# Nanobody variants against a bacterial polymerase nucleotidyl transferase domain-containing protein

Target sequence: MFTVEQRDALRERVLALAEDDGRIVAGAAVGSLALGGGDRFSDLDLTFAVADGVPVAEVLDDWTRTLSHESGAVQLVDLERAPTIYRVFLLRDALQFDLSLTPAARFAPAGPRWRTLFGDIVESQARAPKPPAAGDLFGWGVIYGLHARTCIERGRVWQAEHYVGAVRDHALSLACLRRDLPAVQARGYDDLPADALSAFDGTHVESLDPERLRGALSAGMRRLLGEARDANLSGVDAVAERLAGLP

Starting nanobody sequence (numbered sequentially, not by an antibody scheme): EVQLVESGGGVVQPGGSLRLSCAASGFTLAGSRVYWYRQAAGIERELIASINPDDGTTYVDSVKGRFTISRDNSENTMYLQMNSLRAEDTGLYYCAKLEVKTYGSSILRREAIIVWGQGTLVTVSS

Modelled complex:
């Protein structure tokens, strides 16, 4: 497992790459480390602005070669949100490094966990993250509940477990959303009140046995409907009526 | 003032060759980061080749093995040798330079822009 010293050494090396690369005009820390948060388990997340007209991929490929050679970095995955490219690296001892590069004209915070290290942001490009809409969480939760029921009927128990988990997660995310807790990637679930969490008893699948799957699905659907009501979403009773006759 | 002037464009048959030149003035090509871009009709400019300050070269996959970027520092001129030309190579070809200005002693204030030439037209047609 990586140490805080290893993460800090990588951070300093990446900042040195940026200092030595004339194509880089700004940089920022993002994620849990940006605002003095984080702990010994936190990933490293850095973002940099590439001079307009210079392809982001040119810089990214050069830095990948350098980090691979010098630091043993292994590229895991790219995520393209044009014009930004995110590249996730895995280093020795399981240190994750998330690097993103953006053209300078679009360089701005994309969320609240941001600390500019050098250079300028384009304030008109700053954006708040789009939280999931409560209605969408409820609607997809119901869809996944129907899919889970169908999978159980068909004997597709692995797929059924997937959907049962999705129902529970959408209900937990609704519970987070109305309390202004993070709803994405389960980040707020453990911060819910203890009595709110205890209402989810029975929503975990203990096995792929169809009776256990049905029980967990039933508990999850009850939580989904309850959380949607507590969020004052429209149409919840109409949905509940349509679901009431199902096995 | 930094200027880049391309020449050598023209009409060529598929499979033919052309050599483009980029004459630089107002700066020294040696040690500079310089580029060739191309632009087909209705498409944004595309980087195709580069020389970094250490003379390392990079090419996009669509031209790799067919195009060669080089520079002659005694003439302050950059070249693009284009072989095995295809119809999809038709377009305006630009040389370009990254202009970097640093204010102060650190990267706290750095500005970088691309300086473009005017372009030279390459047409690949039978």
């Amino acid at each position: 497992m990586f140490t805080v010293e290893q993460r800090d050494a990588l951070r300093e090396r990446v900042l040195a790459l940026a200092e030595d690369d004339g194509r880089i005009v700004a940089g920022a820390a993002v994620g849990s480390l940006a605002l003095g948060g984080g702990d010994r388990f936190s990933d490293l997340d850095l973002t940099f602005a590439v001079a307009d007209g210079v392809p982001v991929a040119e810089v990214l490929d050069d830095w990948t070669r350098t980090l691979s050679h010098e630091s043993g970095a292994v590229q895991l995955v790219d995520l393209e949100r044009a014009p930004t490219i995110y590249r996730v690296f895995l280093l020795r001892d399981a240190l994750q490094f998330d690097l993103s590069l953006t053209p300078a004209a679009r360089f701005a915070p994309a969320g609240p966990r941001w600390r500019t290290l050098f250079g300028d942001i384009v304030e008109s490009q700053a954006r708040a993250p789009k939280p999931p809409a409560a209605g969408d969480l409820f609607g997809w939760g119901v869809i996944y509940g129907l899919h889970a029921r169908t999978c159980i009927e068909r004997g597709r128990v692995w797929q059924a477990e997937h959907y049962v988990g999705a129902v529970r997660d959408h209900a937990l995310s609704l519970a987070c959303l109305r309390r202004d807790l993070p709803a994405v990637q389960a980040r707020g679930y453990d911060d819910l009140p203890a009595d709110a969490l205890s209402a989810f008893d029975g929503t975990h699948v203990e096995s792929l046995d169809p009776e256990r799957l049905r029980g967990a699905l039933s508990a999850g659907m009850r939580r989904l409907l309850g959380e949607a009501r507590d969020a004052n979403l429209s149409g919840v009773d109409a949905v509940a009526e349509r679901l009431a006759g199902l096995p | 003032e930094v200027q880049l002037v391309e020449s050598g464009g023209g009409v060529v048959q598929p499979g033919g060759s052309l050599r483009l030149s980029c004459a630089a003035s107002g700066f020294t090509l040696a040690g500079s980061r310089v580029y060739w871009y191309r632009q087909a009709a209705g498409i944004e400019r595309e980087l195709i080749a580069s020389i970094n300050p250490d003379d390392g070269t990079t090419y996009v996959d669509s031209v790799k093995g067919r195009f060669t970027i080089s520079r002659d520092n005694s003439e302050n001129t950059m070249y693009l040798q284009m072989n095995s030309l295809r119809a999809e190579d038709t377009g305006l070809y630009y040389c370009a330079k990254l202009e970097v200005k640093t204010y102060g002693s650190s990267i706290l204030r750095r500005e970088a822009i691309i300086v473009w030439g005017q372009g030279t037209l390459v047409t690949v047609s039978s």

All structures and binding effects described here were predicted by computation, and none was measured.

## 1. A112L

Ala112, in the binder's CDR3, only grazed target Gly22, Val25 and Ala51. Enlarging it to leucine gave a predicted loss, and the starting design remained the parent. The variant could not be placed reliably on the target. The space beside these residues may have been too tight for a larger, branched side chain.

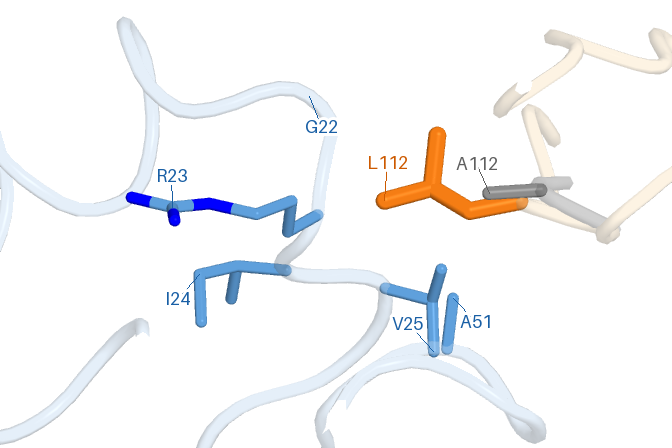
A112L is laid onto the parent's pose near target Gly22, Val25 and Ala51, with the old side chain gray, the new one orange and target residues blue. Dashes in these pictures mark polar contacts in a single prediction; some don't hold up in repeat predictions, and the text doesn't count them.

## 2. L98D

This edit put aspartate in place of CDR3 Leu98, which rested against target Arg23. The variant came out behind in the prediction and was dropped. No dependable binding mode emerged. Although aspartate can pair with arginine, the result suggested that this position was better served by nonpolar contact along the arginine's long side chain.

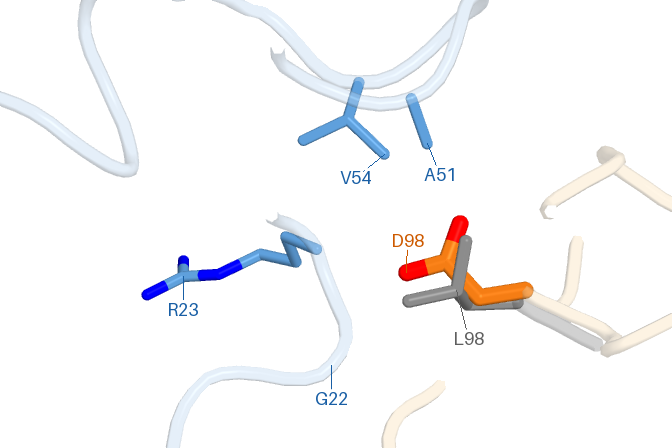
L98D is shown on the parent's pose with target Gly22, Arg23, Ala51 and Val54.

## 3. R33Y

Arg33 in CDR1 lay against target Arg23, bringing two positive charges together. With tyrosine there, the variant came out ahead in the prediction and became the parent.

Tyr33 kept the packing against target Arg23 and formed hydrogen bonds to Asp21 and the Gly22 backbone. Elsewhere, binder Leu98, Leu108 and Arg110 picked up contacts with target Val54, Glu19 and Val25, respectively. Tyrosine probably helped by removing the repulsion while supplying a broad ring and a well-placed hydroxyl.

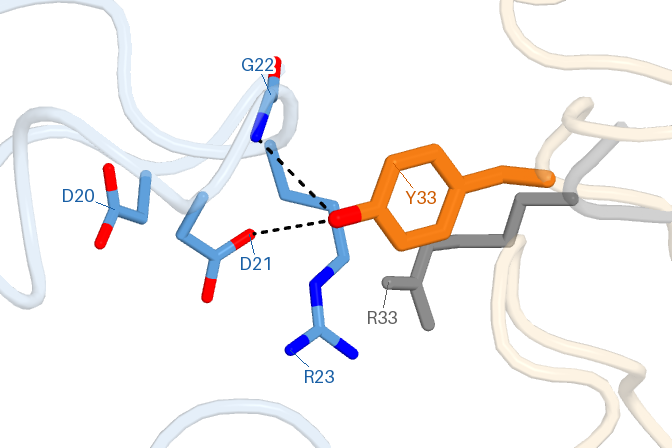
R33Y is shown beside target Asp20, Asp21, Gly22 and Arg23.

## 4. I107K+R110V

Both edits fell in CDR3. Ile107 touched target Glu19, while Arg110 hydrogen-bonded to the backbone of target Ala18, Glu19, Asp21 and Ile24 and lay against Gly22 and Val25. The pair brought a large predicted loss and was not kept.

The modelled complex was too uncertain to supply contacts. Valine could not have reproduced arginine's hydrogen bonds where the target helix turned into a loop, which made R110V a plausible cause, but its effect was not separated from that of I107K.

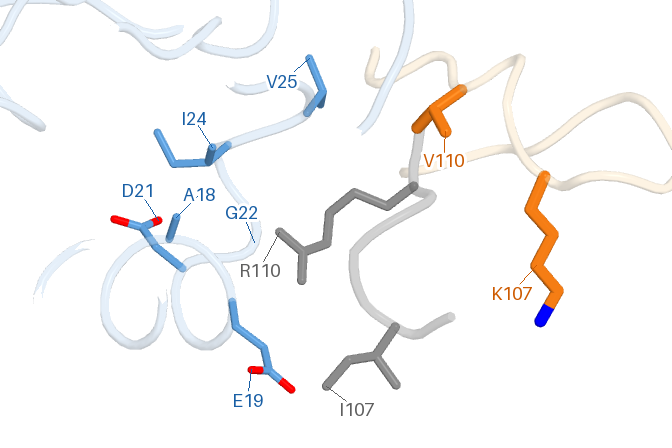
I107K+R110V is overlaid on the parent's pose with target Ala18, Glu19, Asp21, Gly22, Ile24 and Val25.

## 5. L108R

CDR3 Leu108, which packed against target Glu19 and Phe118, was changed to arginine. The prediction put this variant far behind, and the parent stood. It had no reliable placement on the target. Any attraction to Glu19 apparently failed to make up for setting a charge where a hydrophobic side chain had covered Phe118.

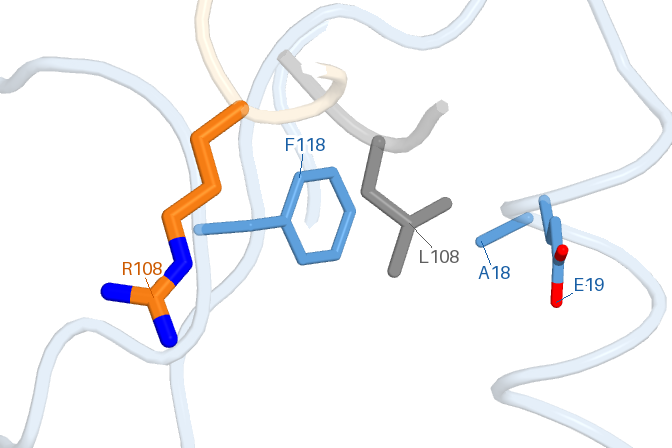
L108R is drawn on the parent's pose beside target Ala18, Glu19 and Phe118.

## 6. Y35D+L108Y

Tyr35 in CDR1, which lightly brushed target Arg23, Val54 and Glu58, became aspartate. Binder Leu108, against target Glu19 and Phe118, became tyrosine. A large predicted loss followed, and neither edit was carried forward.

No trustworthy complex was obtained. Asp35 may have been repelled by target Glu58, or Tyr108 may have fitted poorly beside Phe118; the variant could not distinguish these possibilities.

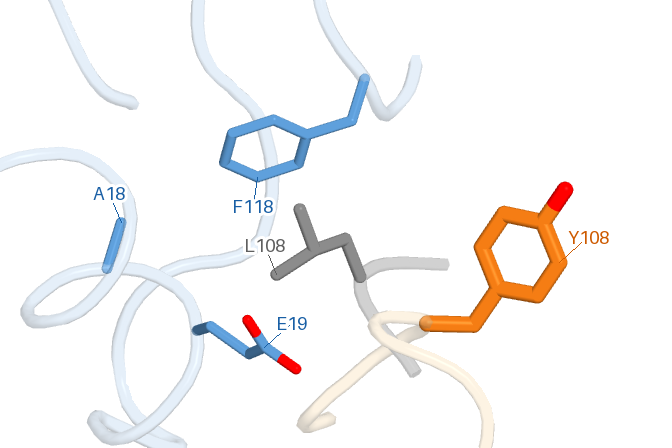
The L108Y edit is laid onto the parent's pose near target Ala18, Glu19 and Phe118.

## 7. T58K

Binder Thr58, in CDR2, made only marginal contact with the target's Glu58. Lysine at this position produced a predicted gain, making this variant the parent.

Lys58 formed salt bridges with target Glu58 and Asp62 and a hydrogen bond to the Glu58 backbone. Binder Tyr35 gained packing against target Val54 as Leu98 lost it, and binder Leu47 met target Glu58. Reaching two acidic residues on one helix face seemed to outweigh the lysine's closeness to target Arg23 and Arg65.

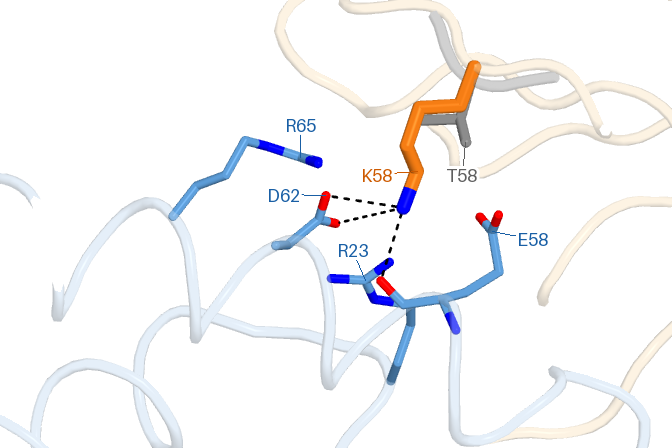
T58K is shown with target Arg23, Glu58, Asp62 and Arg65.

## 8. I107L

In this parent, CDR3 Ile107 scarcely reached target Glu19. Exchanging it for leucine left the prediction essentially level, so isoleucine stayed. Leu107 packed against Glu19, and binder Ile114 gained contact with target Val54. These additions brought no evident benefit, suggesting that the two similar side chains served about equally well.

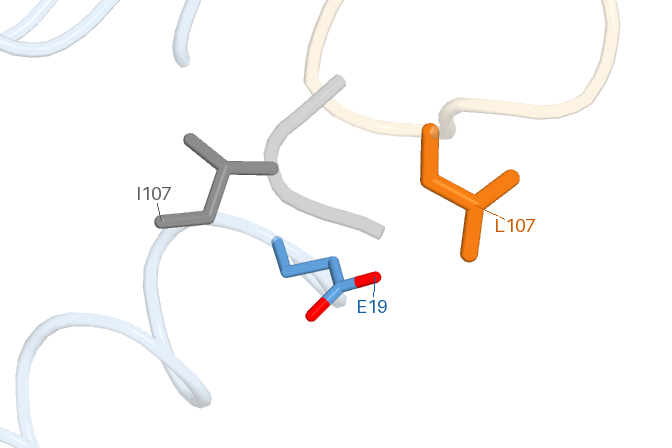
I107L appears beside target Glu19, with the parent laid onto the variant's pose.

## 9. S105G+I114L

Of these two CDR3 positions, Ser105 had no persistent target contact and Ile114 rested on target Gly53. The variant came out ahead in the prediction, and both edits passed into the parent.

Leu114 covered target Val54 as well as Gly53, while Gly105 still made no lasting contact. Leucine may have fitted this target loop better, or glycine may have eased the bend of CDR3. Neither was tested alone, so the credit belonged to the pair.

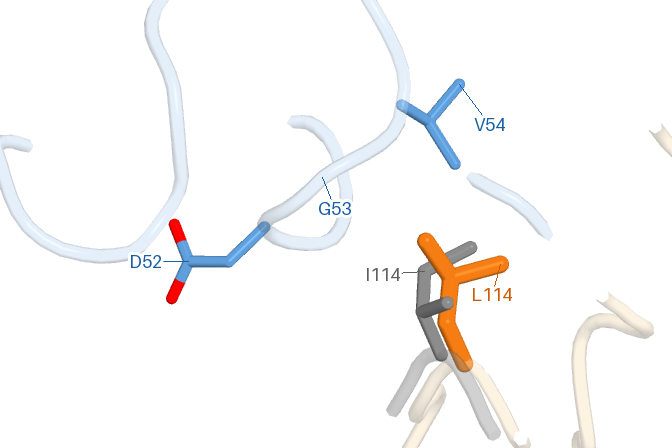
The I114L edit is shown against target Asp52, Gly53 and Val54.

## 10. S50D

Ser50 in CDR2 hydrogen-bonded to target Glu58. Substituting aspartate caused a large predicted loss, and serine was retained.

Asp50 set a negative charge beside that glutamate. The salt bridge from binder Lys58 to target Glu58 disappeared, along with binder Asn52's hydrogen bond to target Asp62 and binder Tyr35's contact with target Val54. Repulsion at one spot probably unsettled the surrounding network.

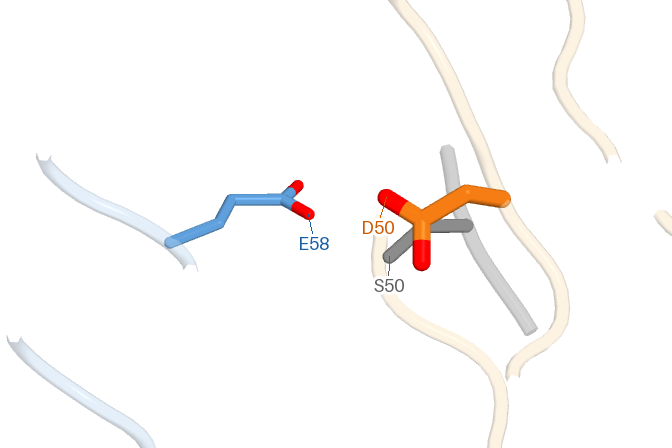
S50D is shown next to target Glu58.

## 11. L108W

Binder Leu108, still against target Glu19 and Phe118, was replaced with tryptophan. The result was neither a predicted gain nor a loss, and the parent was unchanged.

Trp108 kept both contacts and added target Ala18, while binder Ile107 lost its contact with Phe118, perhaps an even trade. Since a large ring was tolerated, charge looked a likelier explanation than size for L108R, and bulk alone seemed unlikely to explain Y35D+L108Y.

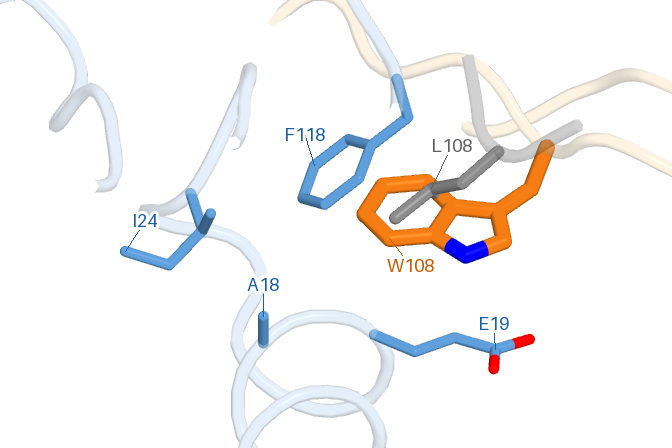
L108W is shown among target Ala18, Glu19, Ile24 and Phe118.

## 12. L114S

CDR3 Leu114 lay across target Gly53 and Val54. The serine variant came out far behind in the prediction and was set aside. Its position on the target was left uncertain. A small polar side chain presumably could not provide the hydrophobic cover that leucine or isoleucine gave this loop.

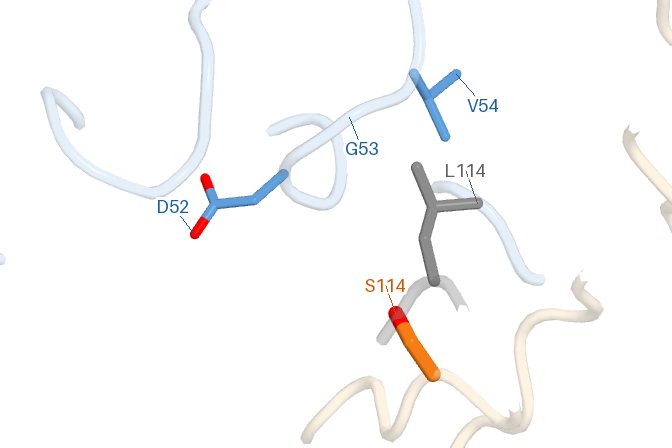
L114S is shown with target Asp52, Gly53 and Val54.

## 13. Y33T

Binder Tyr33 hydrogen-bonded to target Asp21 and leaned on Arg23. Shortening it to threonine led to a large predicted loss, so tyrosine stayed.

Thr33 made no consistent target contact. Binder Tyr35, Ser50 and Asn52 also lost their respective interactions with target Val54, Glu58 and Asp62. Threonine was probably too short, implying that this position needed reach as well as freedom from positive charge.

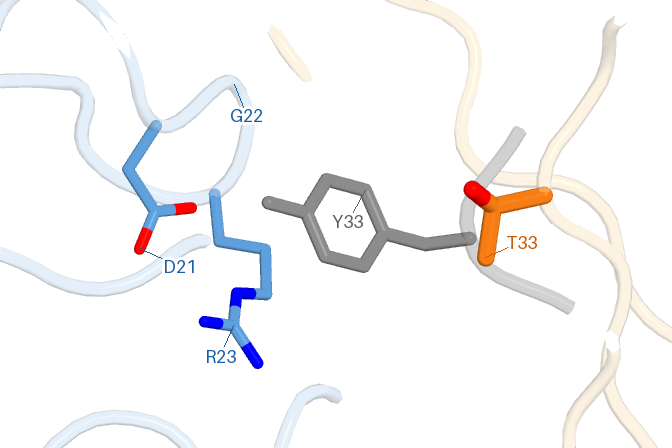
Y33T is shown near target Asp21, Gly22 and Arg23.

## 14. Y33W+Y35L

Two CDR1 tyrosines changed together: Tyr33, which engaged target Asp21 and Arg23, and Tyr35, which touched target Val54. This variant came out behind in the prediction and was not adopted.

Trp33 still packed against Arg23 but lacked the bond to Asp21, and Leu35 had no stable contact. Binder Ser50 and Asn52 lost their hydrogen bonds to the target, although binder Ile107 gained contact with target Glu19 and Lys58 no longer sat near target Arg23. The missing hydroxyl at 33 and the shorter side chain at 35 could each have contributed.

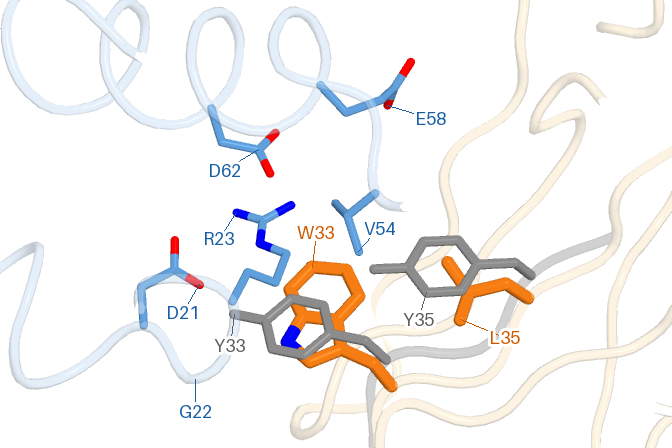
Y33W+Y35L is shown with target Asp21, Gly22, Arg23, Val54, Glu58 and Asp62.

## The resulting design

The best design was variant 9, carrying R33Y+T58K+S105G+I114L. It came out far ahead of the start in the prediction, with a confidently modelled interface.

Final sequence: EVQLVESGGGVVQPGGSLRLSCAASGFTLAGSYVYWYRQAAGIERELIASINPDDGTKYVDSVKGRFTISRDNSENTMYLQMNSLRAEDTGLYYCAKLEVKTYGGSILRREAILVWGQGTLVTVSS

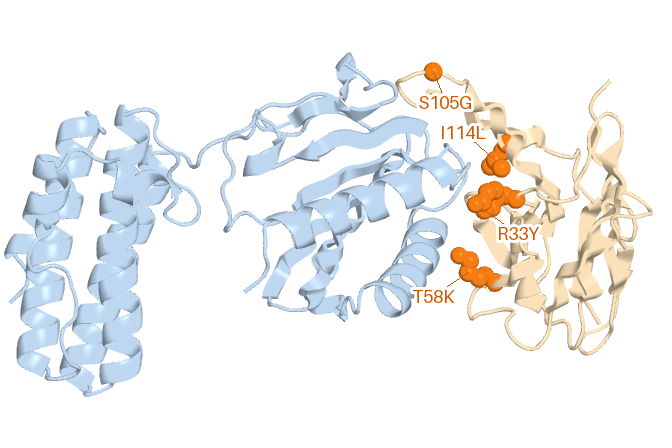
The whole final complex is shown with the target pale blue, the binder pale orange and side chains that differ from the start as orange spheres.

## What this target wants from a binder

Around target Ala18 to Val25, the predictions favored binder Tyr33, whose ring met Arg23 and whose hydroxyl could reach Asp21, together with nonpolar Leu98. Binder Val100 covered target Gly22, and Arg110 supplied hydrogen bonds to the target backbone, though neither was tested alone.

At the acidic helix bearing target Glu58 and Asp62, they favored lysine at binder position 58, alongside the neutral hydrogen-bond donors Ser50 and Asn52. The adjacent target loop, Gly53 to Pro55, was met by binder Leu114, Tyr35 and the unedited framework residues Tyr37 and Leu47. Target Phe118 suited a hydrophobic partner at binder position 108, either leucine or tryptophan, while position 107 accepted isoleucine or leucine.

The single edits that the predictions disfavored were aspartate at binder position 50 or 98, arginine at 108, threonine at 33, serine at 114 and leucine in place of the small Ala112, and arginine at 33 trailed tyrosine. Added charge paid off in the predictions where a long side chain reached the acidic helix, but not where it replaced hydrophobic packing, even with an opposite charge nearby.